The starting design was an 89-residue minibinder that laid its four-stranded sheet against a helix and the following loop of its target, a RidA family protein from Hyphomicrobiales.

Target sequence: MIDRSKGVAAGRSSGSGFGNLVWAVATSDDKSLDLKGQVAAAFAKIDRVLGELGTDRRNLLSVTVFLANLDDKKAFDIEWLSWVGDNPGHWPQRMCIGATLSAGTLVEISVVAARPG

Starting binder: GEEELLARVEAFMASVKRRAPNLLYSVSPDPGTPNAAAVVLLDSPNEEDDAFFRVRFRAAGDRYEIISVKPLNEPGERHLPRLRRLLAQ

This is the structural model for those sequences.
């Protein structure tokens, strides 16, 4: 059985759960925010979706980060370190790459997490 | 309250950045700790080293105090004394 976390967009969900695995994808709804603001909004959505599906950021397995401008990577890493905390046992695999995103979107984040047993 | 603490910490970090213009930082509430703030920062003292740190602040009356400075990577461990000097000014 596949669990869903509903989003607002037609044709896609904010997250899915199947067995021990949870997937979530987020961008900021407010495209006028600077990088820090858009990252905070995306992280907040991911936290909410993971919580709805029975897990949290301590159980992240894999994270893919898309930046509209790779010059933002150092600024992103500051926000990332604040979000994942300082316990290495909670740090996921991560890839951070540049990509063309929808107009105004500075960051898009895709995650896979495990449900605790 | 917490909003005033965050504003004071932001002002302090802005003054540190004026003395170290290449510094990048982000101020946020410290999760799970009332009336506390956390700053994650990047200090790049040379082209090869990106030193990341977390600095925690708590309210102290109408001011603040630094309660910890933690390096987050190996360059942070090597450059911790430099950061402490920057924060002490």
């Amino acid at each position: 059985m596949i669990d869903r976390s509903k989003g607002v967009a037609a044709g896609r969900s904010s997250g899915s759960g199947f067995g021990n695995l949870v997937w979530a994808v987020a961008t900021s709804d407010d495209k006028s925010l600077d990088l820090k603001g858009q990252v905070a909004a995306a992280f907040a959505k991911i936290d909410r979706v993971l919580g709805e599906l029975g897990t949290d950021r301590r159980n992240l397995l894999s994270v893919t980060v898309f930046l509209a401008n790779l010059d933002d990577k150092k600024a992103f890493d500051i926000e990332w370190l604040s979000w994942v905390g300082d316990n290495p046992g909670h740090w996921p695999q991560r890839m951070c790459i540049g990509a063309t995103l929808s107009a105004g979107t500075l960051v898009e984040i895709s995650v896979v997490a495990a449900r605790p047993g | 309250g917490e909003e005033e603490l965050l504003a004071r910490v932001e002002a302090f970090m802005a003054s540190v950045k004026r003395r170290a213009p290449n510094l990048l930082y982000s101020v946020s509430p410290d999760p799970g700790t009332p009336n506390a703030a956390a700053v994650v920062l990047l200090d790049s003292p040379n082209e090869e080293d990106d030193a990341f740190f977390r600095v925690r602040f708590r309210a102290a009356g109408d001011r603040y105090e630094i309660i910890s400075v933690k390096p987050l990577n190996e360059p942070g461990e090597r450059h911790l004394p430099r950061l402490r000097r920057l924060l002490a000014q």

All structures were computed, and effects on binding were estimated from those models rather than measured.

The binder's L24, V40, L42, F52 and L72 covered a hydrophobic patch around target I78 and L81. At its edges, binder S26 hydrogen-bonded to target K36 and E79, D50 paired with target K74, and R54, R56 and K70 formed salt bridges with target D86. Each mutant was made from, and compared with, the best design up to that point, called the reference.

## Mutant 1: strands 1 and 2

Replacing V with I at position 27, V with R at 40 and L with P at 42 had a strongly negative predicted effect. The binder could no longer be placed reliably. V27 had made a backbone hydrogen bond to target K36, while V40 and L42 both lay against target I78. A charge on that patch and a proline within a strand are both plausible causes.

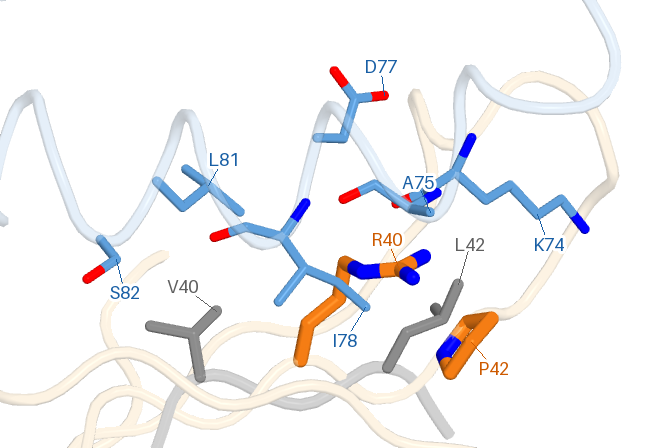
V to R at 40 and L to P at 42, overlaid on the reference pose near target K74, I78 and L81, with old side chains gray, new ones orange and target residues blue. Throughout, dashed lines are the polar contacts of just the one model drawn; the description keeps to bonds found in a majority of the models.

## Mutant 2: across three strands

With S to R at position 26, V to I at 40 and R to N at 56, predicted binding was essentially unchanged, and the reference stayed. R26 formed a salt bridge with target E79 but sat near the like-charged K36, and N56 lost the bridge to target D86. I40 only grazed target I78 and binder L42 lost contact, while neighbouring V39 and L41 engaged the helix. Gains and losses may have cancelled.

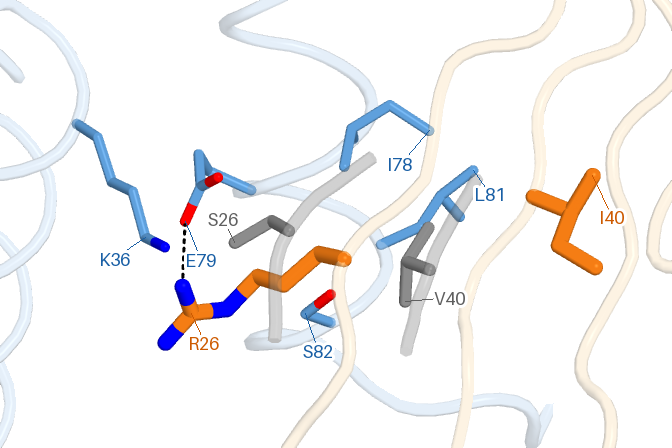
S to R at 26 and V to I at 40, with target K36, I78 and E79.

## Mutant 3: the sheet and helix 2

The modelled interface improved with L to I at position 42, R to M at 54 and P to A at 75, and all three were carried forward. I42 kept leucine's contacts with target K74 and I78, and A75 lay off the interface. M54 exchanged a salt bridge and a hydrogen bond for packing against target G85 and D86. Binder S28 gained a hydrogen bond to target S82, and K70 one to the backbone of D86. Methionine may have eased the crowding of positive charges there, though it was not tested alone.

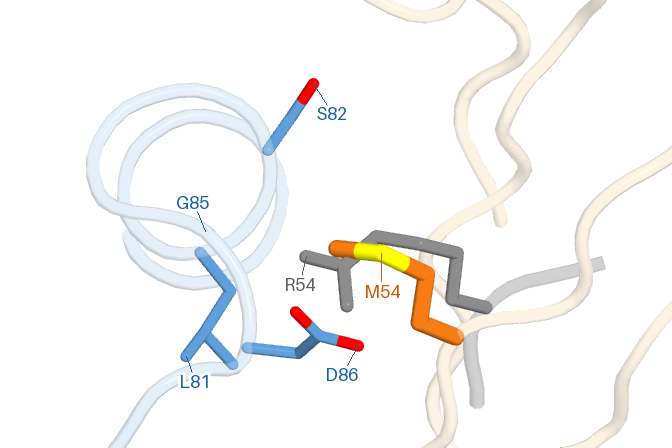
R to M at 54, beside target L81, G85 and D86.

## Mutant 4: the loop after strand 2

A single replacement, S to W at position 44, was predicted to strengthen binding greatly and entered the reference. Serine had brushed target K74, yet tryptophan made no lasting contact with the target. Instead, binder V40 left the hydrophobic patch, V39 settled onto target I78 and L81, and S26 reached I78. The bulky loop residue may have favored a different seating of strand 2, but its own contacts did not explain the gain.

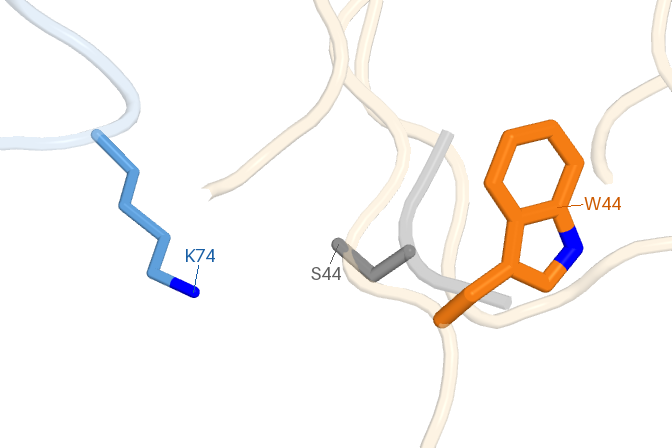
S to W at 44, with target K74.

## Mutant 5: helix 1 and strand 2

E to Q at position 2 and A to K at 37 had a positive predicted effect, and both were kept. Position 2 remained off the interface. Where alanine had made no consistent contact, K37 rested against target S82 and hydrogen-bonded to its backbone. Lysine suits the exposed carbonyls at a helix end, making it the likelier contributor, although the replacements were not separated.

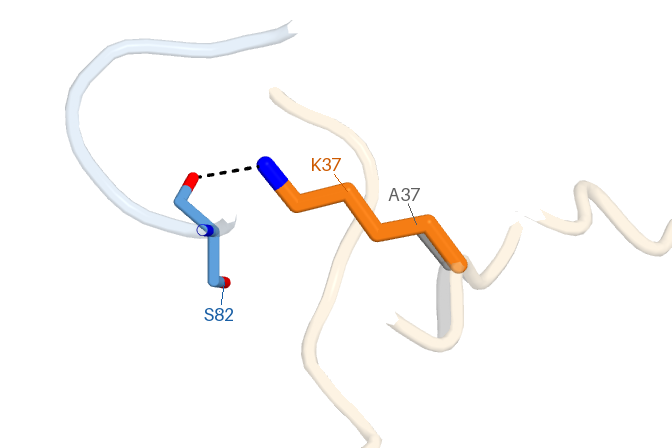
A to K at 37, beside target S82.

## Mutant 6: three charged positions

The modelled interface deteriorated sharply with D to Y at position 43, D to E at 50 and R to N at 56. In the reference, D43 and D50 both paired with target K74, and R56 with target D86. All these salt bridges vanished, which probably explained the result. Even E50, which kept its charge, no longer engaged the target. The mutant was dropped.

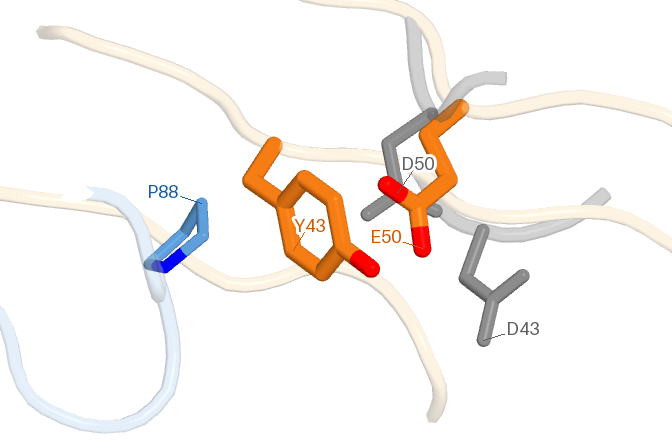
D to Y at 43 and D to E at 50, with the old binder overlaid on the new pose and target P88 drawn.

## Mutant 7: positions 25, 50 and 52

Y to M at position 25, D to W at 50 and F to R at 52 were predicted to weaken binding severely and were discarded. No dependable binding arrangement emerged. Y25 had only skimmed target I78, but D50 had paired with target K74, and F52 had covered target D77 and L81. Losing an acidic partner while putting a charge beside L81 was the likely difficulty.

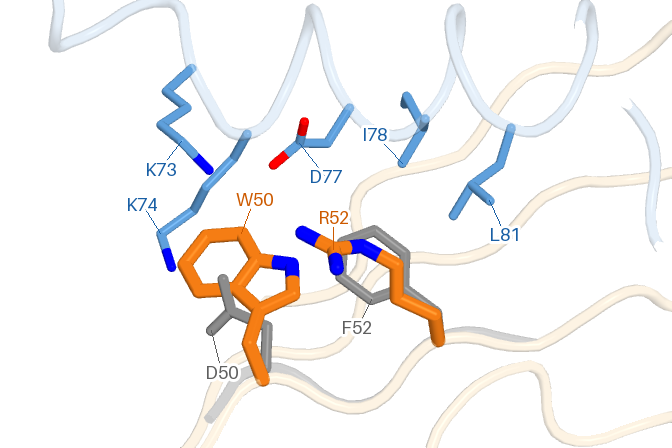
F to R at 52 and D to W at 50, overlaid on the reference pose near target K74, D77 and L81.

## Mutant 8: positions 37, 39 and 72

For K to R at position 37, V to R at 39 and L to S at 72, the predicted effect was strongly negative, so the reference held. R37 lost lysine's hydrogen bond to target S82. R39 made hydrogen bonds to target L81 and S82 and paired with D86, but binder S28 and R56 lost their own bonds to S82 and D86. S72 hydrogen-bonded to D86 and no longer covered L81. The new polar contacts apparently could not repay what was lost.

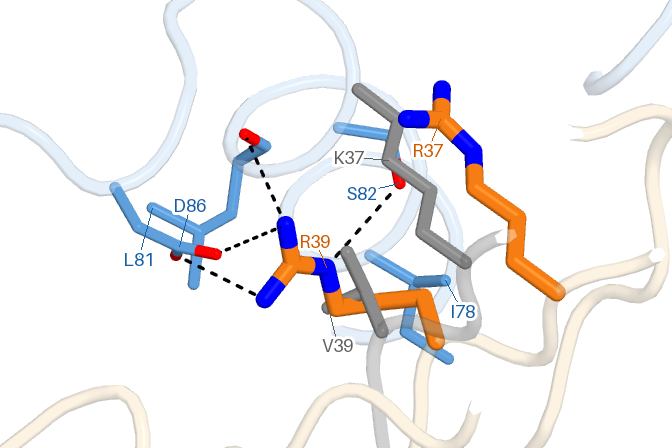
V to R at 39 and K to R at 37, with target I78, L81, S82 and D86.

## Mutant 9: the aromatic at 52

F to W at position 52 made the modelled interface deteriorate, and phenylalanine stayed. Tryptophan still met target D77 and L81 and also reached I78, as did binder L24. However, binder S26 left I78, and D43 lost its salt bridge to target K74. The larger ring may have nudged the sheet out of its preferred fit.

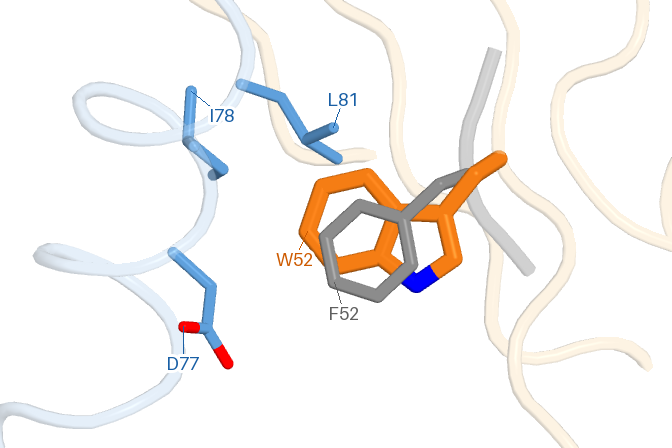
F to W at 52, against target D77, I78 and L81.

## Mutant 10: position 59

A to P at position 59 left predicted binding about the same and was not adopted. Neither residue had a persistent target contact. Proline often disrupts strands, but this part of strand 3 seemed to tolerate it.

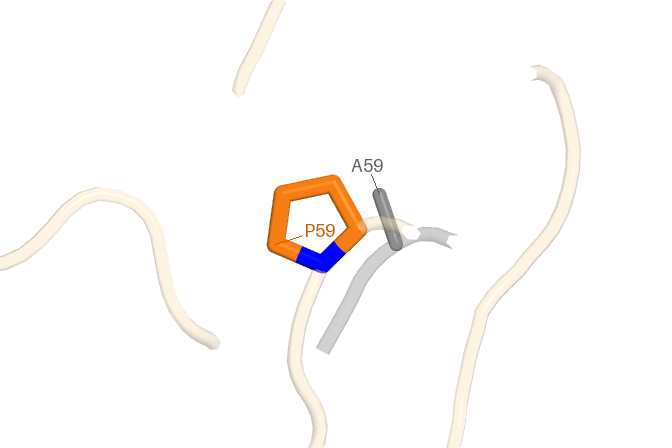
A to P at 59, with no target residue near enough to draw.

## Mutant 11: positions 24, 41 and 43

Together, L to D at position 24, L to I at 41 and D to N at 43 had a large negative predicted effect and were set aside. All three original residues had contacted target K74, and none of the new ones did. I41 moved to cover target I78, L81 and S82, N43 met I78, and binder S28 and K37 lost their hydrogen bonds to S82. The sheet appeared to have slid along the helix, away from K74.

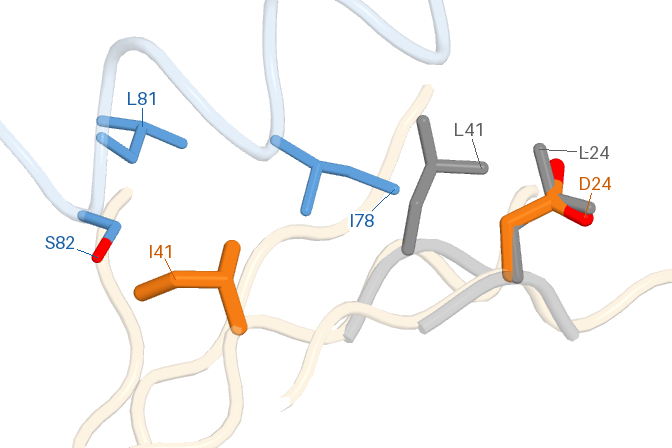
L to I at 41 and L to D at 24, with the old binder overlaid on the new pose near target I78, L81 and S82.

## Mutant 12: strands 1 and 3

L to I at position 24 with R to N at 56 was predicted to weaken binding, and neither was kept. I24 retained contact with target K74 and added I78, while N56 gave up the salt bridge to target D86. That loss was a plausible cause, but mutant 2 had absorbed it without net harm, so its cost may depend on the surrounding interface.

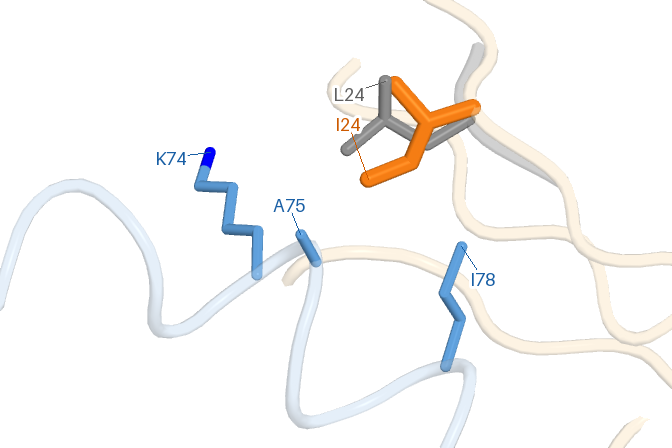
L to I at 24, near target K74, A75 and I78.

## Mutant 13: the loop after strand 4

On its own, L to D at position 72 caused the modelled interface to deteriorate drastically, and leucine was retained. The mutant had no trustworthy placement on the target. L72 had lain against target L81 and D86, so aspartate probably both removed hydrophobic cover from the first and repelled the second.

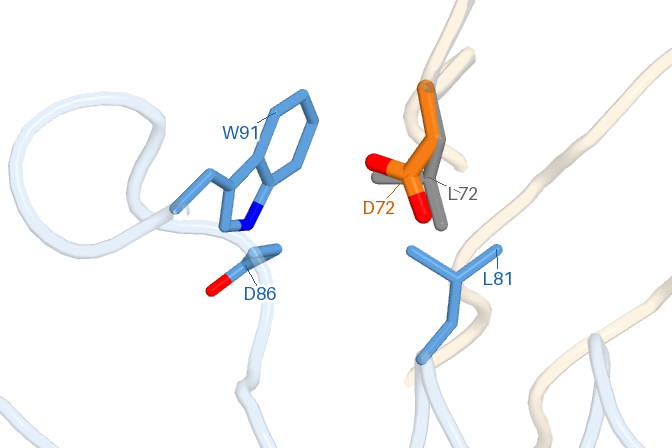
L to D at 72, overlaid on the reference pose near target L81, D86 and W91.

## Mutant 14: positions 26, 70 and 72

Predicted binding fell steeply with S to D at position 26, K to Y at 70 and L to R at 72, leaving the reference in place. The complex was too uncertain to read new contacts. S26 had hydrogen-bonded to target E79, which aspartate would tend to repel. Tyrosine could not reproduce K70's salt bridge to target D86, and arginine put a charge where L72 had covered target L81. Any of these could have contributed.

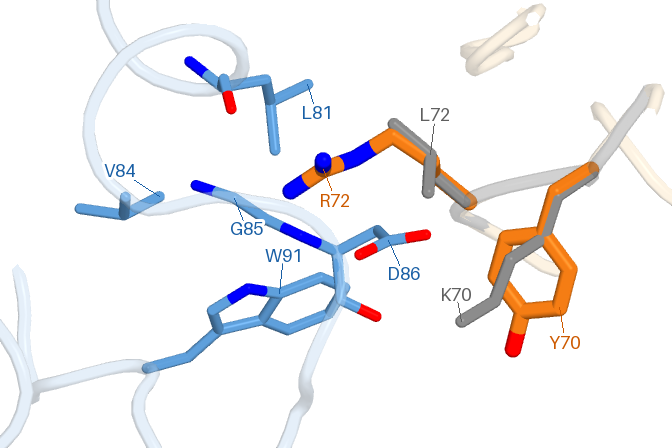
K to Y at 70 and L to R at 72, overlaid on the reference pose near target L81, D86 and W91.

## Mutant 15: positions 24, 39 and 52

L to R at position 24, V to I at 39 and F to D at 52 gave a strongly negative prediction and went no further. No convincing docked arrangement was found. L24 had rested against target K74 and F52 against target D77, so both replacements would bring like charges together. The milder change at V39, which had sat over target I78, L81 and S82, could not be judged separately.

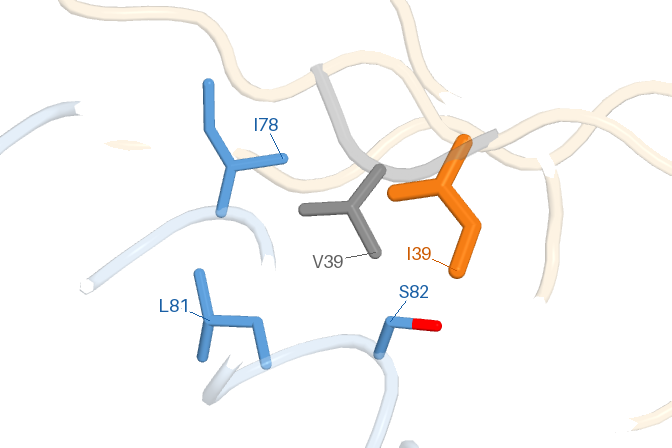
V to I at 39, with target I78, L81 and S82.

## Mutant 16: positions 16, 37 and 39

With V to L at position 16, K to Q at 37 and V to T at 39, the modelled interface deteriorated greatly, and the reference stood. The binder's position became uncertain. Glutamine removed the charge beside target S82, and threonine, although shaped like valine, would bring a hydroxyl to target I78 and L81. V16 lay off the interface, so any effect there was presumably indirect.

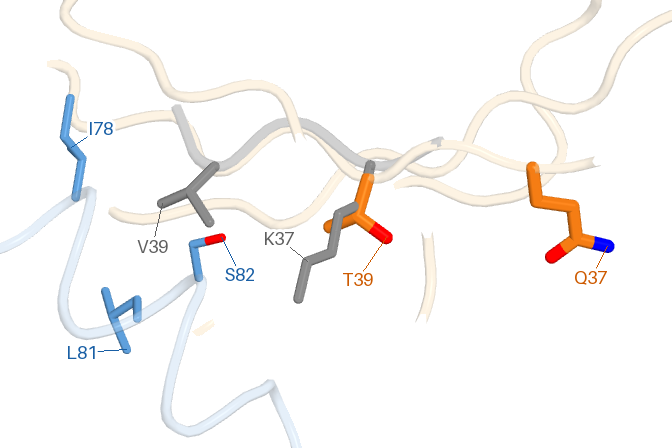
V to T at 39 and K to Q at 37, overlaid on the reference pose near target I78, L81 and S82.

## Mutant 17: strands 1, 3 and 4

S to L at position 28, R to N at 56 and K to F at 70 were expected to weaken binding substantially and were rejected. The modelling yielded no reliable complex. Leucine lacks the hydroxyl that had bonded to target S82, and the other replacements removed both positive partners of target D86. Leaving that acid unpaired beside a hydrophobic ring was probably costly.

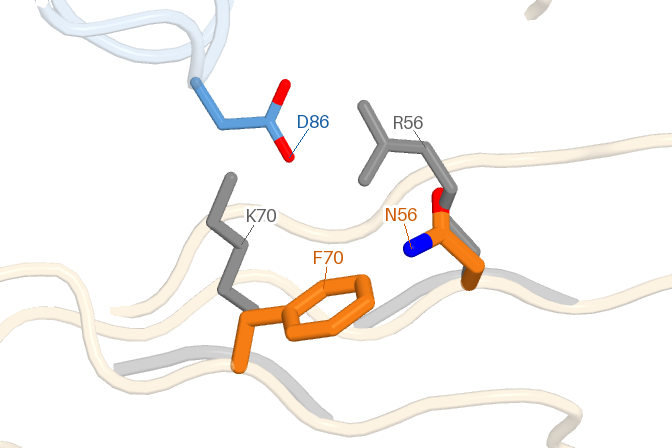
K to F at 70 and R to N at 56, overlaid on the reference pose beside target D86.

## Mutant 18: along strand 2

The predicted effect of K to M at position 37 and L to V at 41 was large and negative, and neither was taken forward. M37 still touched target S82 but could not donate a hydrogen bond to its backbone. The shorter V41 kept target I78 and lost K74. Polarity at 37, reach at 41 or both seemed to matter.

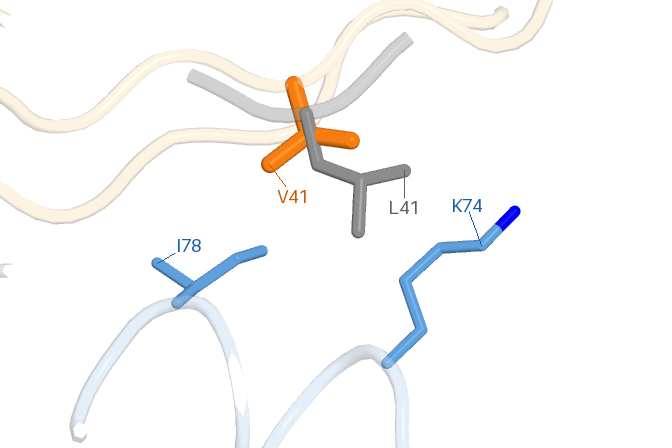
L to V at 41, with target K74 and I78.

## Mutant 19: the loop before strand 2

N to D at position 35 was neutral in the prediction, and the reference was unchanged. Neither side chain engaged the target consistently, which probably left the added charge with little influence.

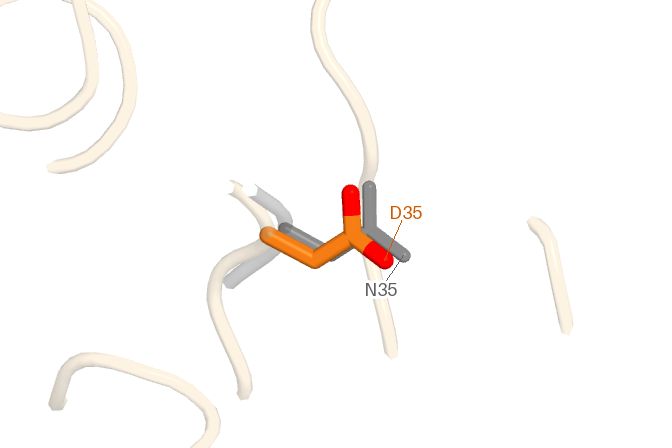
N to D at 35, with no target residue close enough to show.

## The resulting design and what the target favors

Mutant 5 was the best design overall, with a confidently modelled interface and far stronger predicted binding than the start. It carried E to Q at position 2, A to K at 37, L to I at 42, S to W at 44, R to M at 54 and P to A at 75.

Final binder: GQEELLARVEAFMASVKRRAPNLLYSVSPDPGTPNAKAVVLIDWPNEEDDAFFMVRFRAAGDRYEIISVKPLNEAGERHLPRLRRLLAQ

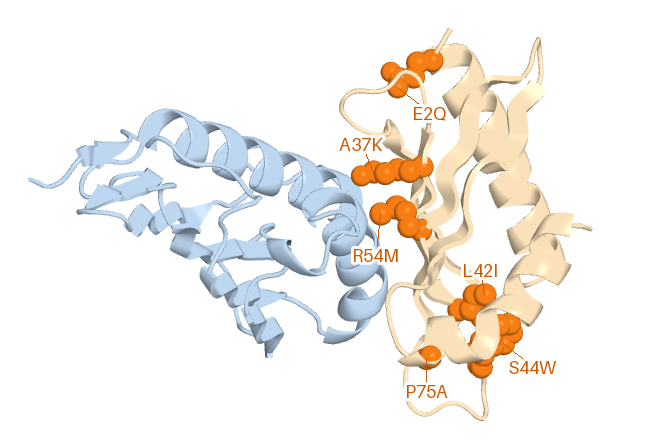
The final complex, with the target pale blue, the binder pale orange and side chains that differ from the start as orange spheres.

The predictions favored a hydrophobic centre over target I78 and L81, supplied by binder V39, L41, F52 and L72. Fit seemed to count for more than size, since phenylalanine outperformed tryptophan at 52. Tryptophan at loop position 44 gave the largest step forward, apparently by influencing how the sheet sat.

Around that centre, the models favored complementary partners. Target K74 took the acids D43 and D50, with L24 and L41 alongside it. Target D86 took the bases R56 and K70, with M54 against the neighbouring target G85. Binder S26 supplied a hydrogen bond to target E79, and S28 and K37 did so to target S82. Most of these preferences were inferred from combined replacements.

The predictions argued against charged or polar side chains in the centre, most clearly aspartate at 72, against like charges facing target K74, D77, E79 or D86, and against stripping K74 or D86 of their partners. They favored preserving the existing fit over adding contacts that displaced it.